Target: IL9 protein from Scolopacidae, the sandpiper family: MNASMLSYILFSCLLLSVQAQNCSVREIIRYTNRLLEERSLGCPCRETAGSSCSCLPIAEPGHELACFVEGTEHMLNNNLPSNATIALLNRTFQVQRDRNLCESLARGKQCQYKTKGDVKEFLNKILRTYQAINKRRS
Starting design, a nanobody: QVQLQESGGGLVQAGGSLRLSCAASGTTDLIFYMGWYRQAPGKEREFVATIDPLGFTEYADSVKGRFTISRDNAKNTVYLQMNSLKPEDTAVYYCAVSLLGSPRFDYWGQGTQVTVSS

Here is the predicted structure of the unmutated complex.
Amino acid sequence: MNASMLSYILFSCLLLSVQAQNCSVREIIRYTNRLLEERSLGCPCRETAGSSCSCLPIAEPGHELACFVEGTEHMLNNNLPSNATIALLNRTFQVQRDRNLCESLARGKQCQYKTKGDVKEFLNKILRTYQAINKRRS
Amino acid sequence: QVQLQESGGGLVQAGGSLRLSCAASGTTDLIFYMGWYRQAPGKEREFVATIDPLGFTEYADSVKGRFTISRDNAKNTVYLQMNSLKPEDTAVYYCAVSLLGSPRFDYWGQGTQVTVSS
């Protein structure tokens, strides 16, 4: 076995180990769906003075974790229903970011976005992002 | 280093009840799943119940309706209330926990014996 082949085998095993450390895909999909079933998700995103409606970042590719942390922190600060679920999601995203558990979602360290959305649009971005990871595994 | 300390096992007659407790210590990380497994003599270790930080539970079919898992997040303690015990519930019961970001249970207790006499 030459050095090039050994290096490929070791690199492949390392990649599988990182992906096998689970981005908590099952749990994040479960919790996000629970939040999406809530009847009072807040009001439409509007940038008006004195508005309590949340405008949350819709992440560009590679900046998802940074935006998910920022958006869930914003939701916690606005005291939305199901604060415990939002807090768990926020903590989960922080752990994934800090421990490099989902590297494709954290290529950028800052939240970058072209648009903001309401709570429902933000949660749907989380859902679709993690569903896409789940499909690549299968 | 997570340390798990189980208690509450013992000998009980069929139809009786026991409550198991397991306290986790030695970490500031979030303990995510807490659960119970059991192993009867000569058998493989089997899943009993699990609970997450939000109270979502799962149970083995053999214990549904008879066992109830719960947790106290402030104490990092998980409980298993076992009602309507049967001789086939006789086993060593193991507490297990996982940390946030881990795909599996990483830490296991030493086990507590539950013996159900007919």

Every structure and every binding outcome described here was computed by a model; none was measured in a laboratory.

### Design 1: Asp29Gly

Asp29Gly, in the binder's first binding loop (CDR1), is predicted to leave binding about where it was, so the starting design stays the running best. Asp29 has no steady contact with the target, and neither does the glycine that replaces it. Removing a charged side chain that holds on to nothing probably costs little, which fits the flat result.

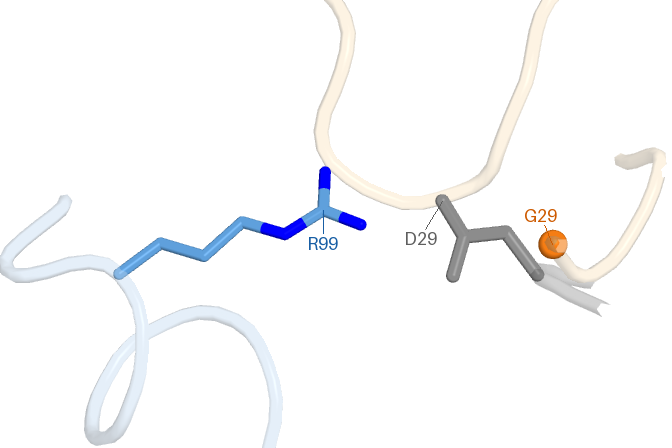
Close-up of Asp29Gly near the target's Arg99, with the old side chain in gray, the new one in orange and the target's residues in blue. In every panel, a dashed line is a polar contact in that particular model; the text goes by what most predictions agree on, which may be fewer bonds.

### Design 2: Asp29Leu

Asp29Leu puts a larger, greasy side chain at the same CDR1 position, and the complex is predicted to be strongly destabilized. The running best is unchanged. The model no longer settles on a trustworthy arrangement of the two proteins, so leucine's own contacts cannot be read. Loss of the negative charge is not enough to explain this, because glycine loses it too. The likelier problem is leucine's greasy bulk beside a target surface that carries Arg91 and Arg99.

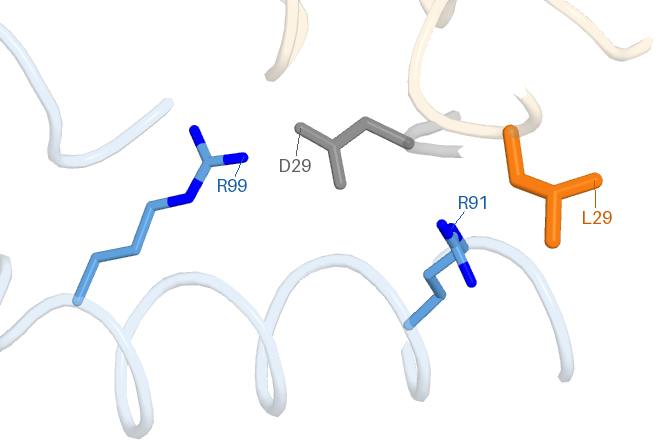
Close-up of Asp29Leu, with the target's Arg91 and Arg99 drawn.

### Design 3: Leu54Thr

Leu54Thr changes the second binding loop (CDR2), and predicted affinity falls sharply; the running best stays as it was. In that design the binder's Leu54 nestles against the target's Tyr31, Ala84, Thr85 and Leu88, a largely greasy patch. With threonine, the model finds no reliable placement for the binder. Threonine is smaller and more polar, so it probably cannot fill this patch as leucine does.

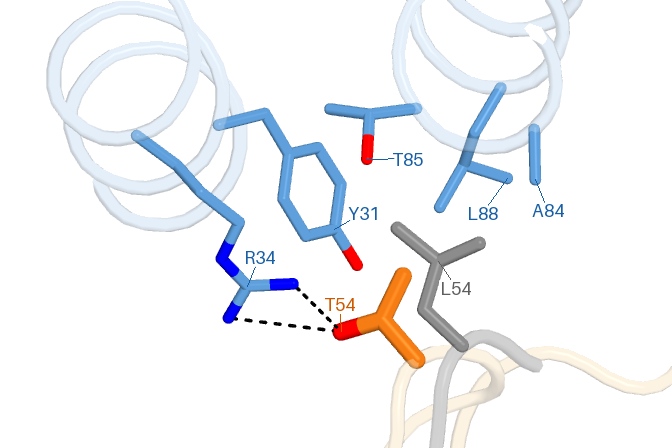
Close-up of Leu54Thr, with the target's Tyr31, Arg34, Ala84, Thr85 and Leu88 drawn.

### Design 4: Phe56Gln

Phe56Gln, also in CDR2, is less likely to bind, by the model, and is not carried forward. The binder's Phe56 lies against the target's Arg30, Tyr31 and Arg34. Glutamine keeps only faint contact with the two arginines and loses Tyr31. Nearby, the binder's Tyr33 gains a hydrogen bond to Arg30, but that does not make up the difference. Glutamine lacks the broad, flat ring that can lie over tyrosine and arginine side chains, which is a plausible reason for the loss.

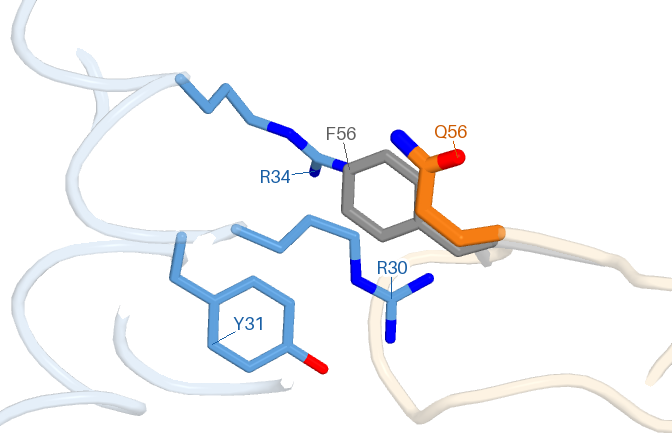
Close-up of Phe56Gln, with the target's Arg30, Tyr31 and Arg34 drawn.

### Design 5: Ser98Arg

Ser98Arg, in the third binding loop (CDR3), is predicted to boost binding, and it becomes the new running best. Ser98 has no steady partner on the target. The arginine comes near Gln21 and Glu27, though only lightly in this model. A positive charge close to the acidic Glu27 should be favorable even without a firm salt bridge, and that is the simplest reading of the gain.

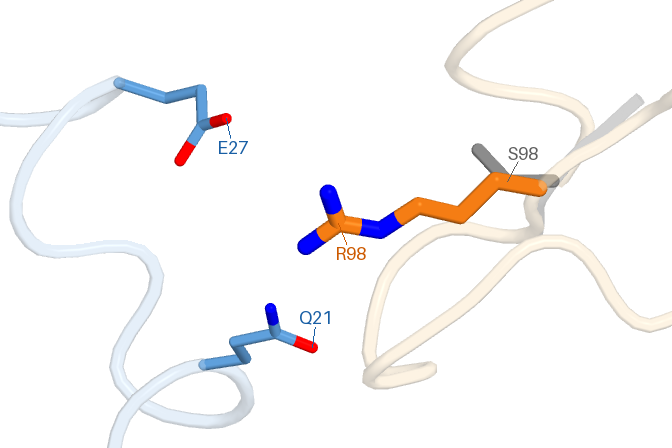
Close-up of Ser98Arg, with the target's Gln21 and Glu27 drawn.

### Design 6: Leu99His

Leu99His, next door in CDR3, makes the modelled interface deteriorate badly, so the running best keeps Leu99. Neither the leucine nor the histidine shows a steady contact with the target. The contacts therefore do not explain the size of the drop. It is a useful reminder that a residue without a listed partner can still matter to the prediction.

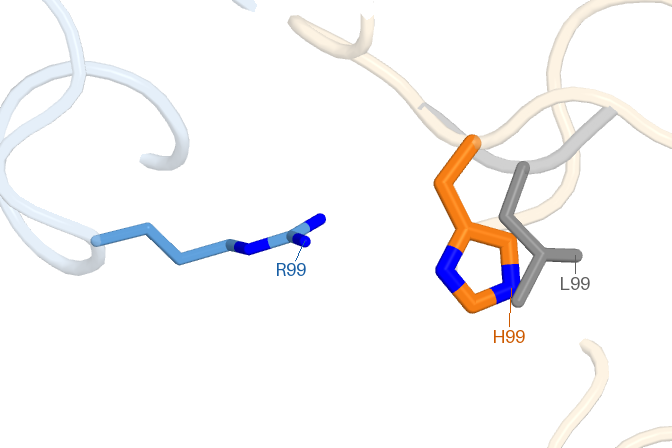
Close-up of Leu99His, with the target's Arg99 drawn.

### Design 7: Phe32Leu + Asp52Glu + Pro103Gly

Phe32Leu + Asp52Glu + Pro103Gly touches all three loops and is predicted to diminish binding; none of it is kept. Phe32 in CDR1 packs against the target's Glu27, Tyr31 and Leu88, while its leucine replacement reaches only Glu27. Pro103 in CDR3 rests on Val18, and glycine touches nothing there. The binder's Leu54 also loses Ala84. Glu52, by contrast, keeps both the salt bridge with Arg30 and the hydrogen bond to Tyr31 that Asp52 makes. The shared loss of nonpolar contact may account for the decline, but the three mutations cannot be judged separately.

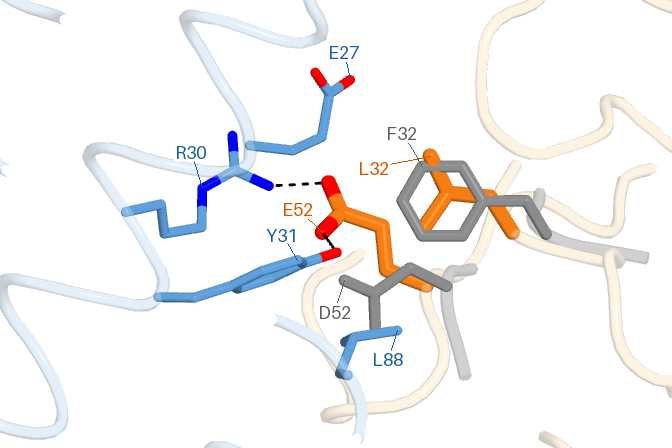
Close-up of Phe32Leu and Asp52Glu, with the target's Glu27, Arg30, Tyr31 and Leu88 drawn.

### Design 8: Leu30Tyr + Phe32Tyr + Leu100Phe

Leu30Tyr + Phe32Tyr + Leu100Phe enlarges or adds polarity to three greasy side chains, and the model expects far weaker binding. The running best stands. On paper there are gains: Tyr30 packs on Arg91 and Val95 and hydrogen-bonds to Arg91, where Leu30 only grazes the surface, and Tyr32 gains a hydrogen bond to Tyr31. Against that, Tyr32 gives up Leu88, and Phe100 trades Thr92 and Val95 for Leu88 while keeping Arg91. Perhaps the bulkier ring at position 100 fits its place less well, but the combination hides which mutation does the harm.

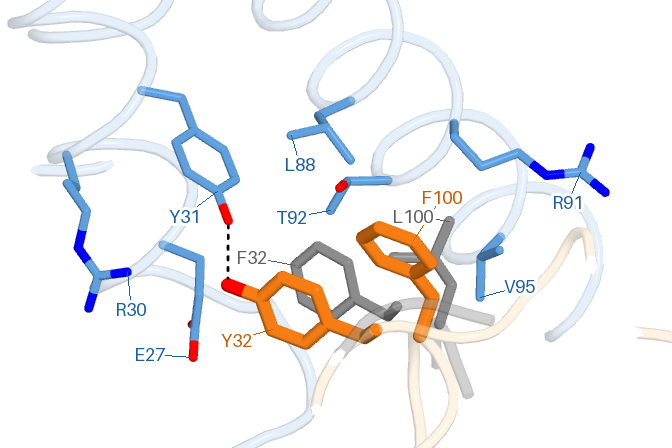
Close-up of Leu100Phe and Phe32Tyr, with the target's Glu27, Arg30, Tyr31, Leu88, Arg91, Thr92 and Val95 drawn.

### Design 9: Leu30Trp + Phe56Trp + Pro103Asn

With Leu30Trp + Phe56Trp + Pro103Asn, predicted affinity falls a long way, and the running best is retained. Trp30 packs on the target's Val95. Trp56 holds only Arg34, having lost Arg30 and Tyr31, and Asn103 swaps Val18 for a light touch on Gln21 and Asn22. Two polar contacts appear, Tyr33 to Arg30 by hydrogen bond and Arg98 to Glu27 by salt bridge, yet they do not rescue the design. Tryptophan's size may spoil the fit at position 56, although this trial cannot isolate that effect.

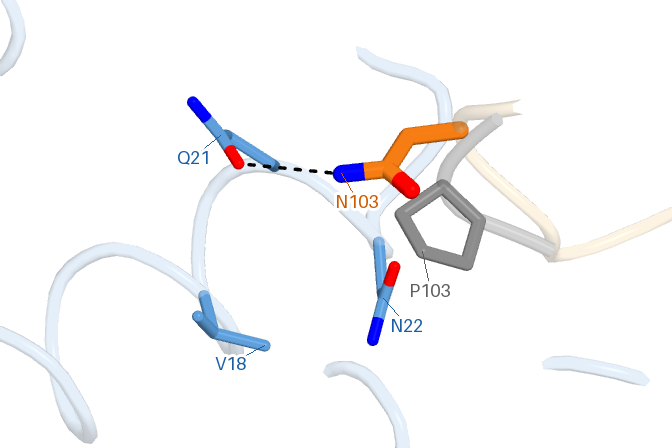
Close-up of Pro103Asn, with the target's Val18, Gln21 and Asn22 drawn.

### Design 10: Phe56Met + Pro103Leu + Arg104Lys

Phe56Met + Pro103Leu + Arg104Lys is less likely to bind than the running best, by the model, and is set aside. Met56 keeps Arg30 but loses Tyr31 and Arg34. Leu103 moves from Val18 to Gln21 and Asn22, and residue 104 has no steady target contact before or after. The same two polar gains seen in the previous design, Tyr33 to Arg30 and Arg98 to Glu27, are present again. A flexible, non-aromatic side chain at 56 covers less of the target here, which may be part of the cost.

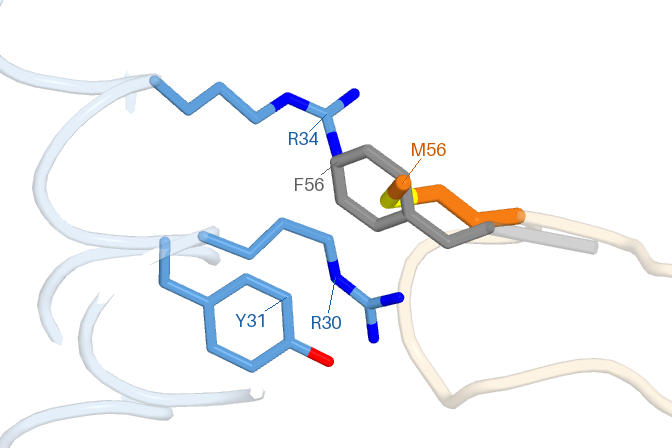
Close-up of Phe56Met, with the target's Arg30, Tyr31 and Arg34 drawn.

### Design 11: Leu30Val + Leu54His + Phe56Leu

Leu30Val + Leu54His + Phe56Leu is predicted to destabilize the complex severely, leaving the running best in place. The model offers no dependable arrangement, so the new contacts stay unknown. What is at stake is clear from the old ones: Leu54 on Tyr31, Ala84, Thr85 and Leu88, and Phe56 on Arg30, Tyr31 and Arg34. Polar histidine in Leu54's greasy surroundings is a likely contributor, in line with the earlier threonine result.

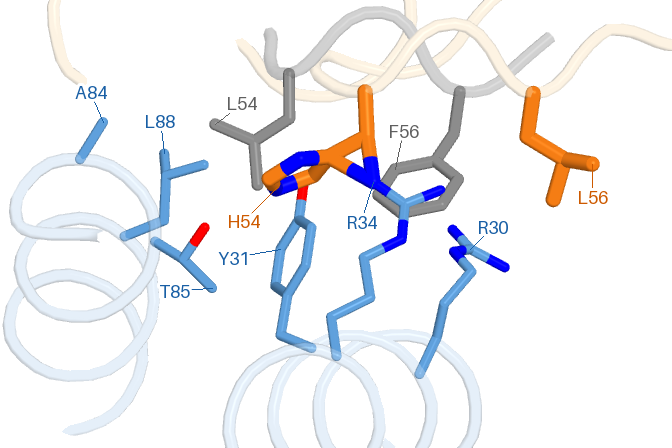
Close-up of Leu54His and Phe56Leu, with the target's Arg30, Tyr31, Arg34, Ala84, Thr85 and Leu88 drawn.

### Design 12: Tyr33Ile + Phe56Tyr + Pro103His

Tyr33Ile + Phe56Tyr + Pro103His improves the modelled interface, and all three mutations join Ser98Arg in the new running best. The binder shifts on the target. Ile33 still packs on Glu27 but without tyrosine's hydrogen bond. Tyr56 packs on Arg30 and Tyr31 and hydrogen-bonds to Arg34. His103 leaves Val18 for Asn22 and Ser24, with a backbone-to-backbone hydrogen bond to Asn22. Elsewhere, Ile31 now packs on Leu88 and Arg91, and Arg98 forms a salt bridge with Glu27, while Phe32 loses its contacts. Tyrosine's pairing of a ring with a polar group suits the mixed surface around position 56, but the gain belongs to the set.

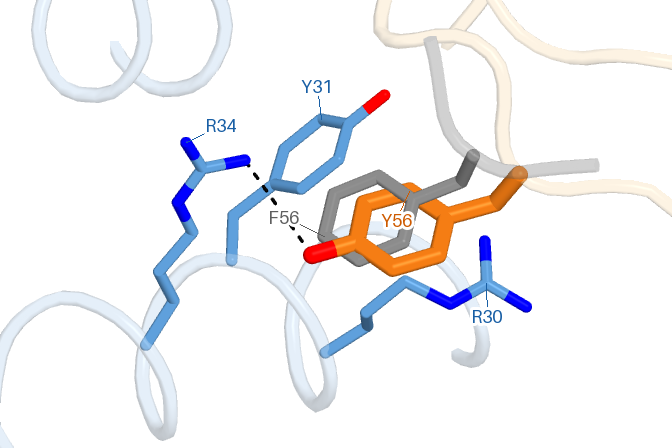
Close-up of Phe56Tyr, with the target's Arg30, Tyr31 and Arg34 drawn.

### Design 13: Leu30Ile + Ile33Leu + Tyr56Phe

Leu30Ile + Ile33Leu + Tyr56Phe is predicted to diminish binding greatly, and none of it is kept. Ile30 packs on Arg91, but Leu33 loses Glu27, and Phe56 gives up the hydrogen bond to Arg34 along with its packing on Arg30. The binder shifts again: Phe32 regains Glu27 and Tyr31, while Ile31 loses Leu88 and Arg91, and the backbone hydrogen bond from Asp29 to Arg91 disappears. Losing the polar group at 56 may contribute, though the shift blurs the cause.

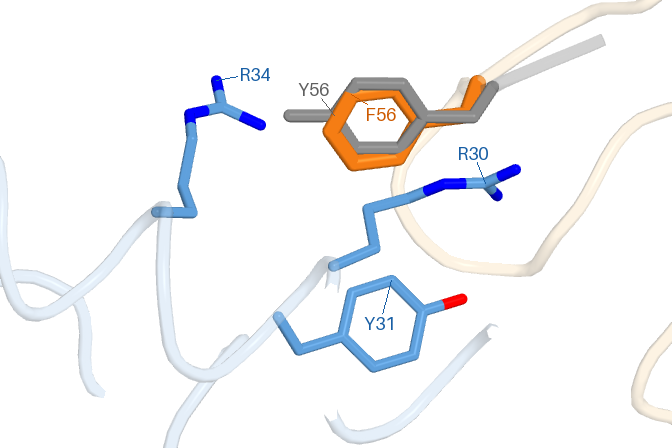
Close-up of Tyr56Phe, with the target's Arg30, Tyr31 and Arg34 drawn.

### Design 14: Ile31Leu

Ile31Leu, a single mutation in CDR1, lowers predicted affinity, so Ile31 stays. Isoleucine packs on both Leu88 and Arg91; leucine keeps only Arg91, and the binder's Leu100 also lets go of Leu88. New polar contacts, a salt bridge from Asp29 to Arg91 and a hydrogen bond from His103 to Arg137, do not offset this. The two side chains are equally greasy and differ only in shape, so the fit against Leu88 is the probable issue.

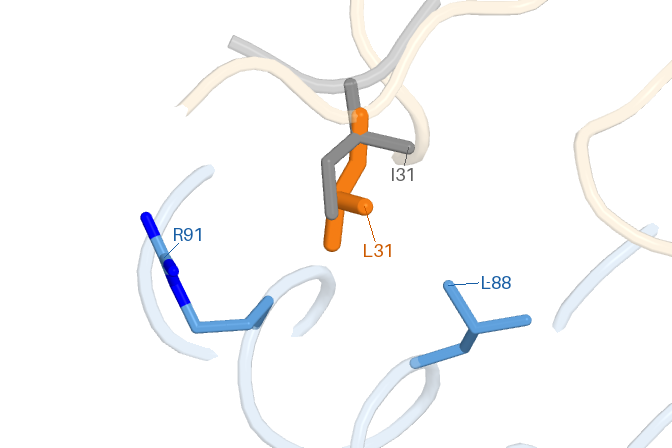
Close-up of Ile31Leu, with the target's Leu88 and Arg91 drawn.

### Design 15: Glu58Ile + Gly101Leu + Arg104Leu

For Glu58Ile + Gly101Leu + Arg104Leu, the model expects a much weaker complex, and the running best is untouched. No credible arrangement emerges, so only the old contacts can be read. Glu58 in CDR2 forms a salt bridge with Arg26. In CDR3, Gly101 makes backbone hydrogen bonds to Ser24 and Gln96, and Arg104 makes one to Asn22. Replacing an acid that faces an arginine with a greasy side chain is a plausible cost, but the share of each mutation is unknown.

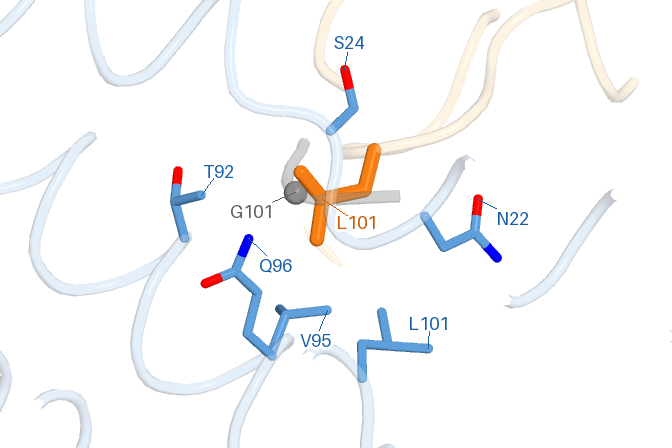
Close-up of Gly101Leu, with the target's Asn22, Ser24, Thr92, Val95, Gln96 and Leu101 drawn.

### Design 16: Tyr56Phe + Gly101Asp + Tyr107Arg

Tyr56Phe + Gly101Asp + Tyr107Arg is predicted to weaken binding, and the running best holds. Asp101 gains a salt bridge with Arg99 but loses glycine's hydrogen bonds to Ser24 and Gln96. Phe56 again lacks the hydrogen bond to Arg34, and Arg107 loses a faint contact with Arg99. Asp52 also drops its salt bridge with Arg30, and Ile31 loses Leu88 and Arg91, despite new contacts from Asp29 and Phe32. One new charge pair probably cannot repay so many losses.

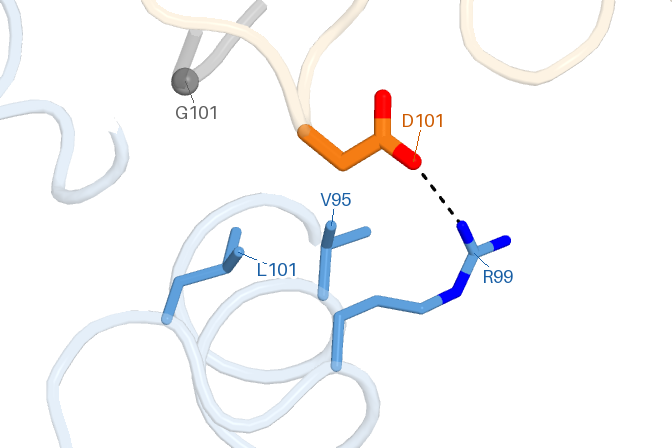
Close-up of Gly101Asp, with the old binder laid onto the new pose and the target's Val95, Arg99 and Leu101 drawn.

### Design 17: Arg98Asp

Arg98Asp reverses the charge at position 98, and the complex is predicted to be far less stable; Arg98 is retained. The arginine's salt bridge with Glu27 and hydrogen bond to Ser24 both vanish, and the aspartate finds no steady partner. The binder shifts, with Phe32 regaining its packing while Ile31 loses Leu88 and Arg91. A negative charge near Glu27 should be repelled, which agrees with the gain seen when arginine replaced serine here.

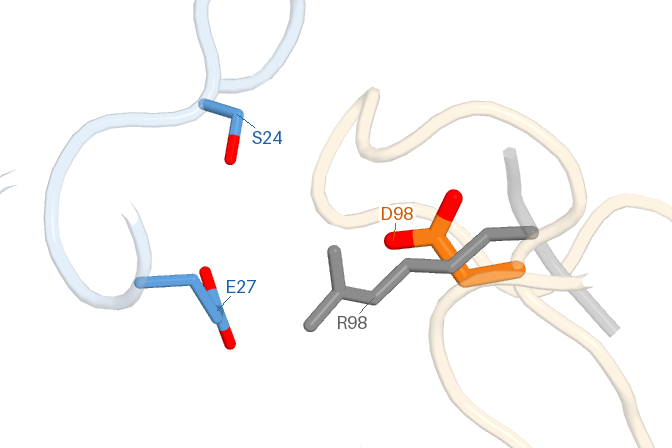
Close-up of Arg98Asp, with the target's Ser24 and Glu27 drawn.

### The overall best

The best design overall is the one carrying Ser98Arg + Tyr33Ile + Phe56Tyr + Pro103His, and it is predicted to bind far better than the starting design.

Final design: QVQLQESGGGLVQAGGSLRLSCAASGTTDLIFIMGWYRQAPGKEREFVATIDPLGYTEYADSVKGRFTISRDNAKNTVYLQMNSLKPEDTAVYYCAVRLLGSHRFDYWGQGTQVTVSS

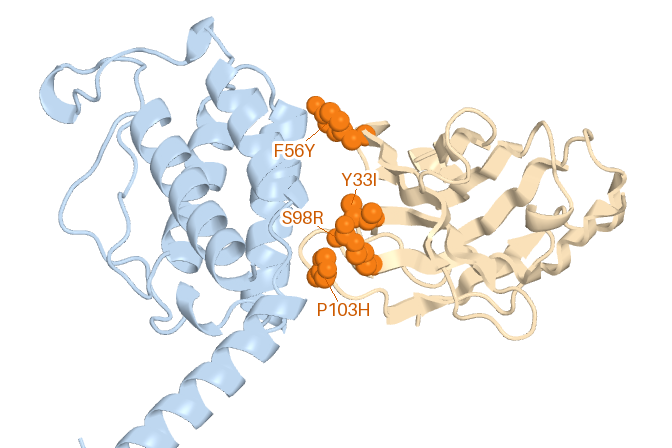
The whole final complex, with the target in pale blue, the binder in pale orange and the side chains that differ from the start shown as orange spheres.

### What this target wants from a binder

The predictions favor a binder that matches a greasy strip around the target's Tyr31 and Leu88 while answering the charges beside it. Position 54 needs leucine: threonine alone fails badly, and histidine fails in company. Position 31 favors isoleucine, even over leucine. Leu99 is worth keeping, since histidine alone is very costly, and Leu100 is best left alone, though phenylalanine was tried there only alongside other mutations.

For charge, position 98 gives the clearest lesson: arginine beats serine, and aspartate is strongly disfavored, in keeping with Glu27 opposite. Acids at 52 and 58 face Arg30 and Arg26. Glutamate at 52 keeps the contacts but sits in a weaker combination, and the loss of Glu58 was tested only in a group.

Position 56 favors an aromatic side chain of moderate size. Tyrosine is in the best design, glutamine alone is worse, and the sets with tryptophan, methionine, leucine or a return to phenylalanine all lose ground. Isoleucine at 33 and histidine at 103 arrived with that tyrosine, so their separate value is unproven. Gly101 seems best kept for its backbone hydrogen bonds.

Avoid greasy bulk at position 29, where glycine is tolerated but leucine is not. Be wary, too, of counting new contacts as progress: several designs gain hydrogen bonds or salt bridges and are still predicted to bind less well.